Recognition of an Anaerosporobacter phage protein by a nanobody

The target was a phage protein from Anaerosporobacter, possibly a single domain of it: MINKIINAISQAIYQEFGENYGIYSESVAEEVRKPYFYIYNTTHSLEAKLGNRYINKNTFMIQYYPSLTNAKEEIGNVIGQLEEVLEFIMIDNNLVHGSSMKSNTVDDVLNFQIEYNVHMLKKVEESEQMKNFSLKE

The starting binder was a nanobody (VHH) of 119 residues: EVQLVESGGGVVQPGGSLRLSCAASGSISKRRMTAWYRQAPGKQRELVALINSKGRTLSADSVKGRFTISRVNAKDTVYLQMNSLRPEDTALYYCYMKNYYRGGTTEYWGQGTLVTVSS

Structure prediction before any mutation:
Amino acid sequence: MINKIINAISQAIYQEFGENYGIYSESVAEEVRKPYFYIYNTTHSLEAKLGNRYINKNTFMIQYYPSLTNAKEEIGNVIGQLEEVLEFIMIDNNLVHGSSMKSNTVDDVLNFQIEYNVHMLKKVEESEQMKNFSLKE
Amino acid sequence: EVQLVESGGGVVQPGGSLRLSCAASGSISKRRMTAWYRQAPGKQRELVALINSKGRTLSADSVKGRFTISRVNAKDTVYLQMNSLRPEDTALYYCYMKNYYRGGTTEYWGQGTLVTVSS
């Protein structure tokens, strides 16, 4: 789930900003060309509900590293753009609503936080041990 | 202030088509998301389709391939073309707009237009 959400965030950012902006979710080399985005998961939890229902709660950080010449103006524009394009993303052909959007800027780096909560039916957890036993044959 | 006026609802047989229209007026932001929501009797309001300021569209899985959202920017009118209509599509359809500003967002709802799919 986490990697699917990161891919959906990355796709939404690419569609809005285009190929002139780097988009990374793994380690970033020290000499990466700005401007770029760095995307990572900060928290993940699975909250059980009645009847094998679960809420997969995920919080993500999108860091934006602006170009050197117009950092403050870029950050102001990027906040609005991220709010617009990340409010709804597509995960496995389903629309997922982004919530709890927060942003702050530290040393000319934008830190944009967003939460995606995915409702799930988890029938695999009870059968996972039975599948493992059958594989030993 | 933004005002949203829906039109194009009506009664149609299964398999038929309708086109909903949402005319927007007032202080419309360059950064906006316009959407169609629907609410069937006894159900929660759900997102049907959206279009953002750059023309990116998303739609719910239940309507994918049957409904198409579009916009004429010069008039800021948004359409929902609904094809292959099913009884399950019967609902009150709402136009929705969210404007994005540097200091926050504002939200607007239309009054709704009724779509009934029945034989």
């Amino acid at each position: 789930m986490i990697n699917k959400i990161i891919n959906a965030i990355s796709q939404a950012i690419y569609q809005e900003f285009g190929e002139n902006y780097g988009i990374y979710s793994e380690s970033v080399a020290e000499e990466v060309r700005k401007p770029y985005f760095y995307i990572y998961n900060t928290t993940h939890s699975l909250e059980a509900k009645l009847g094998n229902r679960y809420i997969n709660k995920n919080t993500f950080m999108i860091q934006y590293y602006p170009s050197l010449t117009n950092a403050k103006e870029e950050i102001g524009n990027v906040i609005g753009q991220l709010e617009e394009v990340l409010e709804f993303i597509m995960i496995d052909n389903n629309l997922v609503h982004g919530s709890s959007m927060k942003s702050n800027t530290v040393d000319d780096v934008l830190n944009f936080q967003i939460e995606y909560n995915v409702h799930m039916l988890k029938k695999v957890e009870e059968s996972e041990q039975m599948k493992n036993f059958s594989l030993k044959e | 202030e933004v005002q949203l006026v829906e039109s194009g609802g009506g009664v149609v047989q299964p398999g038929g088509s309708l086109r909903l229209s949402c005319a927007a007026s007032g202080s419309i932001s360059k950064r906006r998301m316009t959407a169609w929501y629907r609410q069937a009797p006894g159900k929660q309001r759900e997102l049907v389709a959206l279009i953002n300021s750059k023309g990116r569209t998303l739609s719910a899985d239940s309507v994918k391939g049957r409904f198409t959202i579009s916009r004429v920017n010069a008039k800021d009118t948004v359409y929902l073309q609904m094809n292959s209509l099913r009884p399950e599509d019967t609902a009150l359809y709402y136009c929705y707009m969210k404007n994005y500003y540097r200091g926050g967002t504002t939200e607007y709802w239309g009054q709704g237009t009724l779509v009934t799919v029945s034989s």

The site combined a helical surface rich in glutamate (the target's Glu16, Glu83, Glu84 and Glu87, together with Gln15 and Val85) with a hydrophobic patch on its strands (Phe88, Met90 and Leu95). Residues are numbered sequentially along each chain, not by an antibody scheme. All structures and shifts in binding came from a model's assessment of each interface, not from measurement. Each mutant was built on, and compared with, the best design so far, called the current lead.

The change N52R, in the binder's CDR2, was predicted to boost binding greatly. Asn52 had rested against the target's Glu84, whereas the longer arginine lay against Val85 and hydrogen-bonded to the backbone of Val85 and Phe88. The binder's Arg56 gave up its own bond to Val85 and its contact with Ala12. Greater reach probably explained the gain, and this mutant became the current lead.

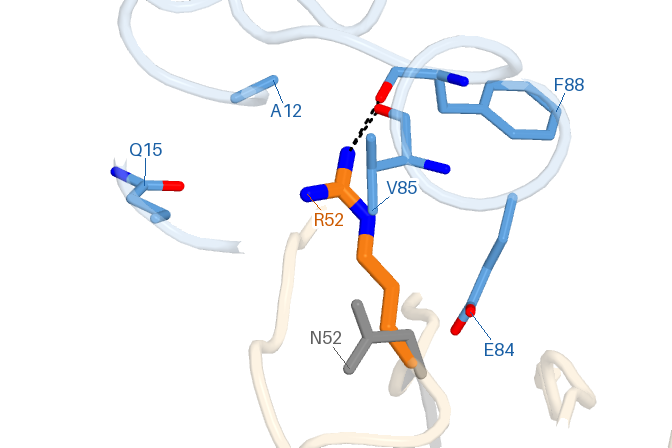
N52R near the target's Glu84, Val85 and Phe88, with the old side chain gray, the new one orange and target residues blue. Only one of the repeated predictions is pictured each time, with dashes for its possible hydrogen bonds; some don't hold up in repeat predictions, and the text doesn't count them.

K54H, also in CDR2, made a far poorer predicted binder. Lys54 had lain along the target's Glu16, forming a salt bridge and a hydrogen bond to its backbone. Histidine, shorter and mostly uncharged, presumably could not do the same, though the mutant had no reliable modelled pose to inspect.

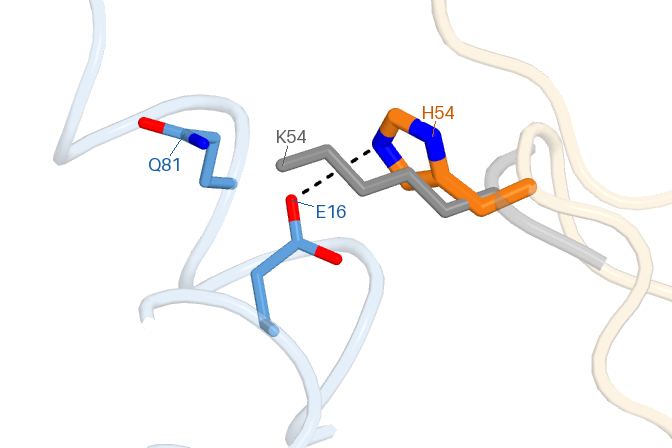
K54H with the target's Glu16 and Gln81.

In CDR3, Y100R was computed to be unfavorable. Tyr100 had covered the target's Glu83 and Glu84 and hydrogen-bonded to Glu87. Arginine made a salt bridge to Glu87 but left Glu83, and the binder's Arg31 and Lys98 lost some packing. The added charge apparently did not make up for the ring.

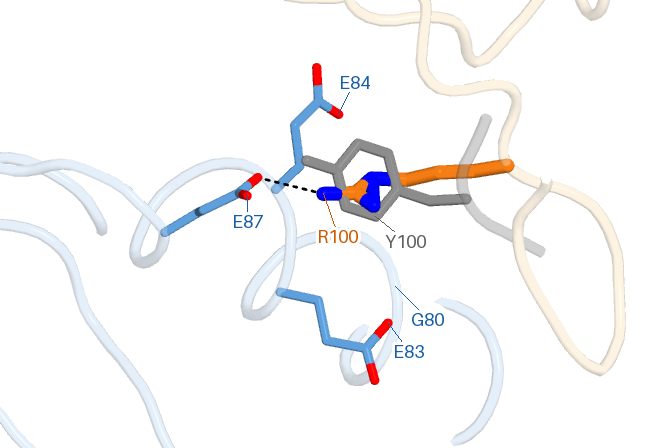
Y100R among the target's Glu83, Glu84 and Glu87.

The CDR2 change S53L was predicted to diminish binding sharply. Ser53 had hydrogen-bonded to the target's Glu84 through both backbone and side chain. Leucine kept the backbone bond but offered only a nonpolar surface in place of the hydroxyl, and the binder's Arg31 lost its salt bridge to Glu16.

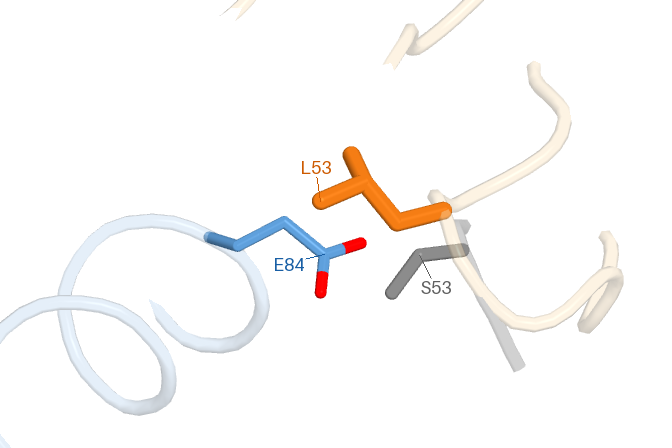
S53L beside the target's Glu84.

With L58F in CDR2, the nanobody was a poorer predicted binder. Leu58 had nestled against the target's Phe88, Met90 and Leu95. Phenylalanine no longer touched Phe88, and the binder's Leu47 parted from Leu95, suggesting that a rigid ring fitted this patch less well.

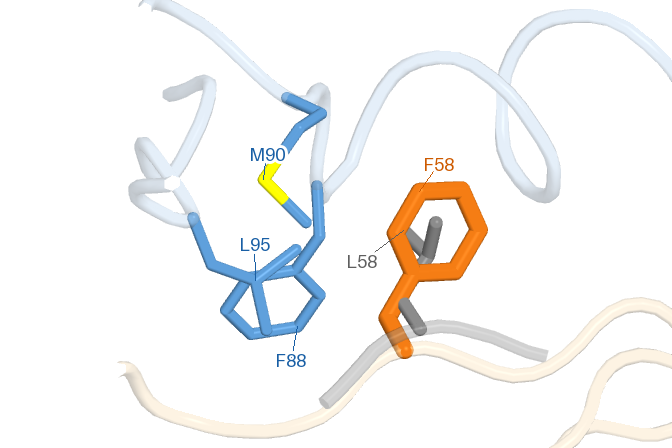
L58F at the target's Phe88, Met90 and Leu95.

K98R, in CDR3, was predicted to diminish binding. Arginine, like lysine, lay against the target's Glu87 and formed a salt bridge with it. The binder's Leu58 lost touch with Met90, but the local contacts did not explain the decline.

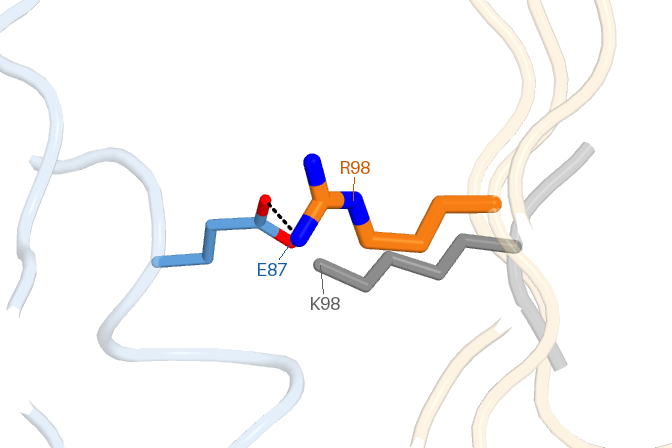
K98R beside the target's Glu87.

The CDR2 change R56V was computed to be strongly favorable. Arg56 had both touched and hydrogen-bonded to the target's Gln15. Valine kept the packing, while the binder's Arg52 took over the hydrogen bond. A compact, nonpolar neighbor may have suited Arg52 better than another long cation. The current lead now carried N52R and R56V.

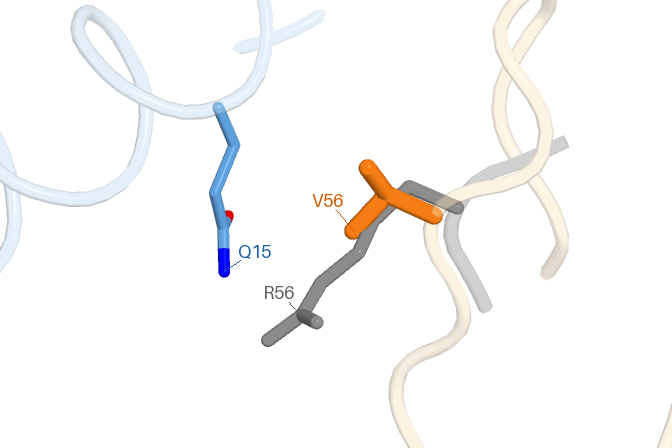
R56V beside the target's Gln15.

R31Y, in CDR1, was predicted to diminish binding severely. Arg31 had formed salt bridges with the target's Glu16 and Glu84 and rested on Gly80 and Gln81. Tyrosine made no lasting contact, and the binder's Arg52 lost its bond to Gln15. A neutral ring seemed ill suited to the space between these carboxylates.

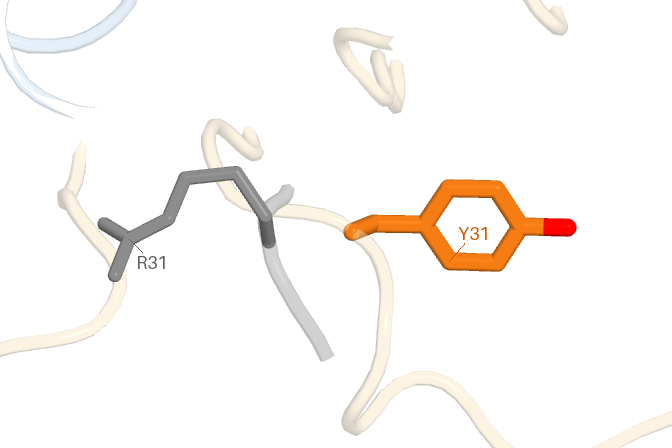
R31Y, with the old binder laid onto the new pose and no target residue close enough to be drawn.

R52F left predicted binding essentially unchanged. Phenylalanine gave up the hydrogen bonds from Arg52 to the target's Gln15 and to the backbone of Val85 and Phe88, and leaned on Glu84 and Val85. Broad packing could apparently stand in for those bonds. The current lead kept arginine.

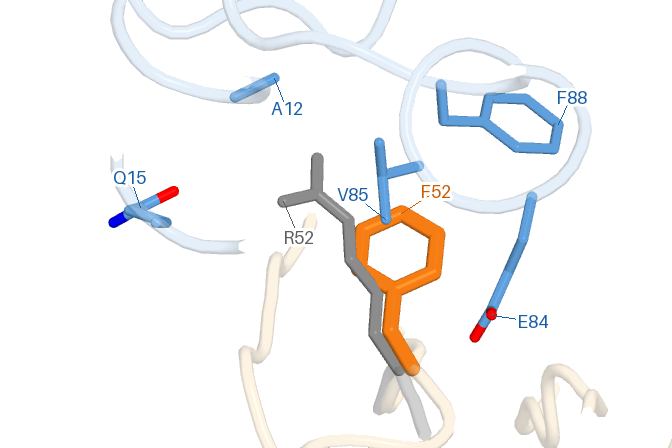
R52F among the target's Gln15, Glu84, Val85 and Phe88.

R52A was computed to be highly unfavorable, and the mutant could not be placed on the target with confidence. A methyl group could supply neither the hydrogen bonds of arginine nor the surface of phenylalanine. Taken with the weaker showing of asparagine, this suggested that size mattered more than charge here.

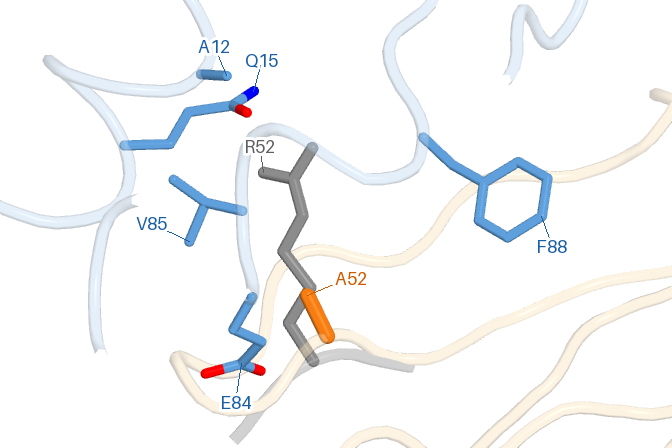
R52A laid onto the earlier design's pose, near the target's Gln15, Val85 and Phe88.

L50W, in CDR2, gave a much poorer predicted binder. Leu50 had rested on the target's Phe88, as had the binder's Met33 and Leu47. Tryptophan may have been too bulky for this cluster, but no dependable pose emerged to show it.

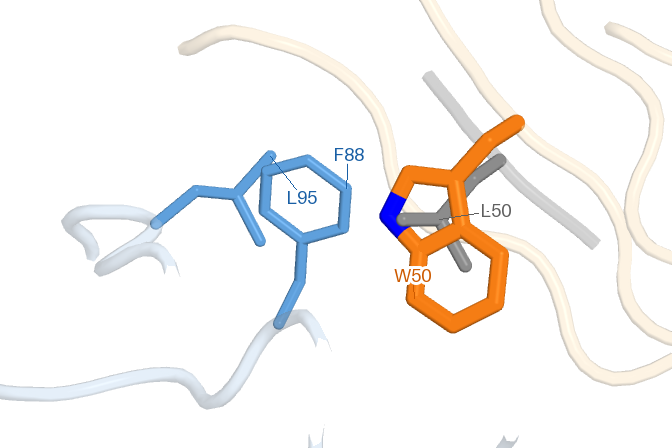
L50W with the target's Phe88 and Leu95.

S53L, now made alongside Val56, was again predicted to diminish binding greatly. The backbone bond to the target's Glu84 survived and the side-chain bond did not, while the binder's framework residue Asp61 lost contact with Asn93. The same result in both backgrounds pointed to the value of the small, polar serine.

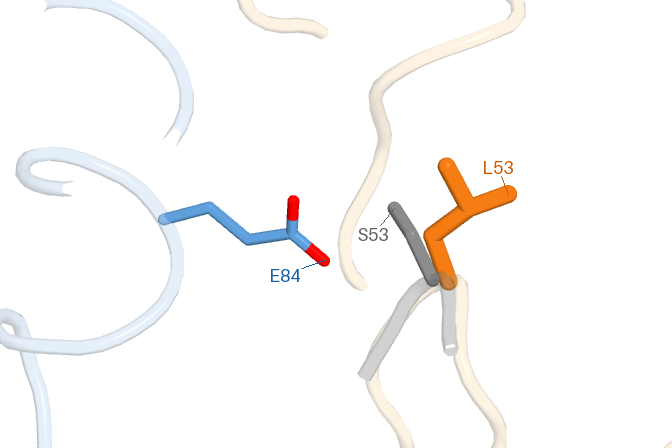
S53L next to the target's Glu84.

The change L58Y was computed to be very unfavorable. Tyrosine touched the target's Met90 and Leu95, as leucine did in the current lead, but the pose shifted. The binder's Arg52 lost its bond to the Phe88 backbone, and Lys98 its packing on Glu87. The larger ring seemed to be accommodated at the expense of contacts elsewhere.

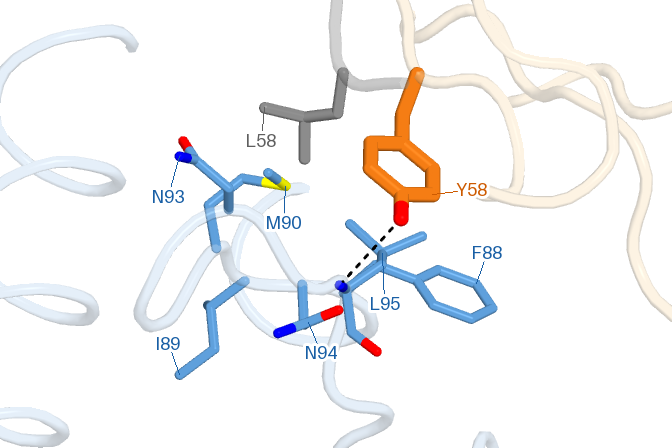
L58Y near the target's Phe88, Met90 and Leu95.

V56T yielded a poorer predicted binder. Val56 had sat against the target's Gln15, which threonine only grazed. The two side chains are similar in shape, so exchanging a methyl for a hydroxyl probably cost useful nonpolar contact.

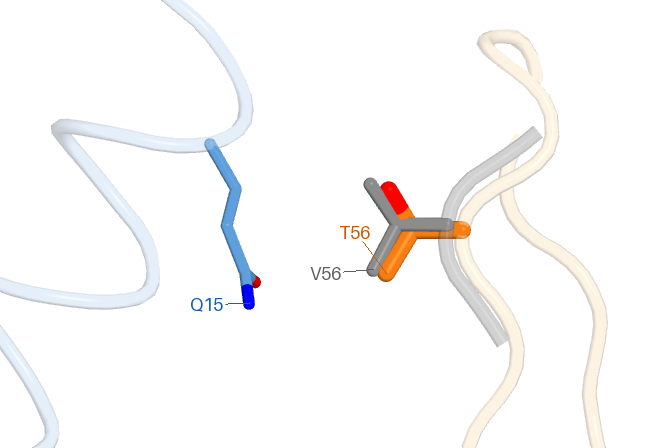
V56T beside the target's Gln15.

K98V was predicted to diminish binding. Short and uncharged, valine scarcely reached the target's Glu87 and could not form the salt bridge made by Lys98. Since arginine had also fallen short, the position seemed to favor lysine's particular shape as well as its charge.

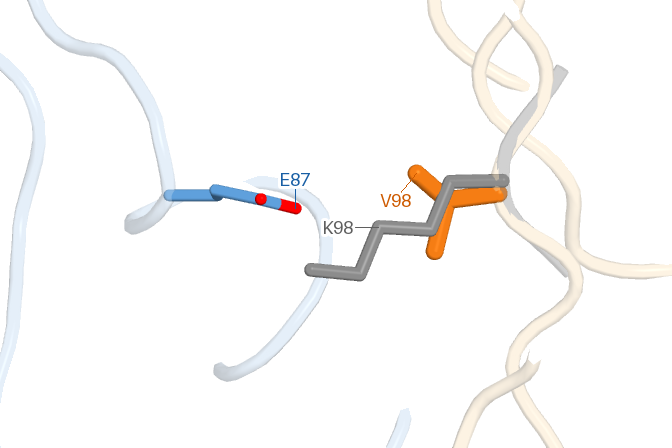
K98V beside the target's Glu87.

In CDR1, R32P was computed to be unfavorable. Neither arginine nor proline did more than brush the target's Glu84, so the effect was probably indirect. Proline restricts the backbone and may have disturbed the adjacent Arg31, which lost its packing on Glu84.

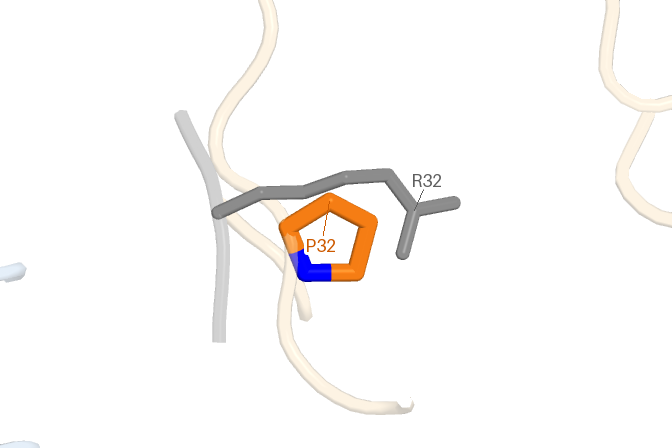
R32P, with no target residue close enough to be drawn.

The L58W mutant was a far poorer predicted binder. Tryptophan retained leucine's contacts with the target's Met90 and Leu95, but the binder's Leu47 left Leu95 and its Asp61 left Asn93. As with the other aromatics, extra bulk appeared to loosen the surrounding fit.

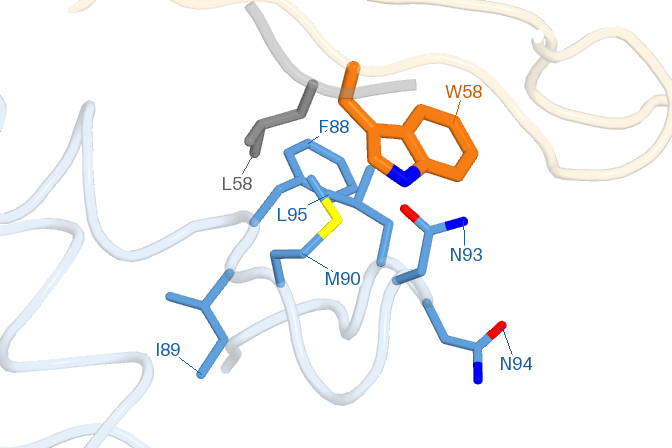
L58W near the target's Met90, Asn93 and Leu95.

Y100R, repeated in the presence of Val56, was once more predicted to diminish binding. This time arginine formed a salt bridge with the target's Glu83 and abandoned the tyrosine's contacts with Glu84 and Glu87, while the binder's Met33 parted from Phe88. In neither background did arginine span the glutamates as tyrosine had.

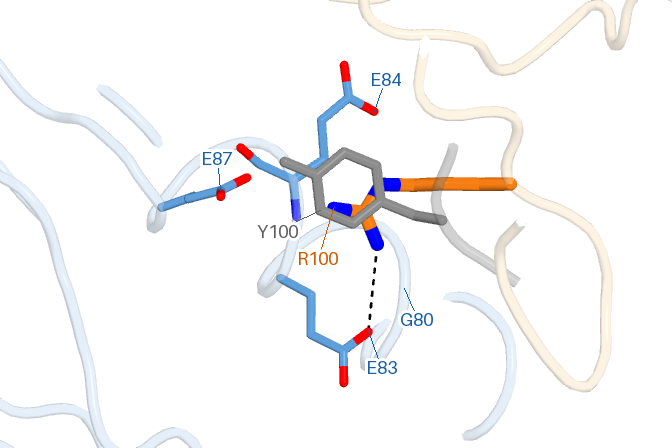
Y100R with the target's Glu83, Glu84 and Glu87.

The best design overall carried N52R and R56V. It was a far better predicted binder than the starting nanobody, and its interface was modelled with confidence: EVQLVESGGGVVQPGGSLRLSCAASGSISKRRMTAWYRQAPGKQRELVALIRSKGVTLSADSVKGRFTISRVNAKDTVYLQMNSLRPEDTALYYCYMKNYYRGGTTEYWGQGTLVTVSS

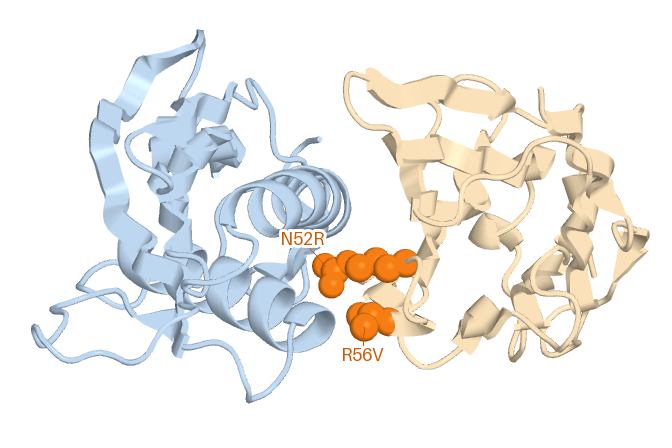
The whole final complex, with the target pale blue, the binder pale orange and the side chains changed by N52R and R56V as orange spheres.

On the target's acidic helices, the predictions favored well-placed positive charges: the binder's Arg31 between Glu16 and Glu84, Lys54 at Glu16 and Lys98 at Glu87. They also favored neutral hydrogen-bond donors, with Ser53 at Glu84 and Tyr100 lying across Glu83 and Glu84 to reach Glu87. Binder position 52 called for a large side chain against Val85, with arginine and phenylalanine doing about equally well, and position 56 for a compact, nonpolar one against Gln15. The target's hydrophobic patch of Phe88, Met90 and Leu95 was best met by the moderately sized Met33, Leu47, Leu50 and Leu58, although only the last two were varied.

The predictions argued against aromatic bulk at binder positions 50 and 58, a small residue at 52, leucine at 53, proline at 32, and loss of the charge at 31, 54 or 98. Nor did they favor arginine everywhere on this acidic surface, since valine at 56, lysine at 98 and tyrosine at 100 were each computed to serve better.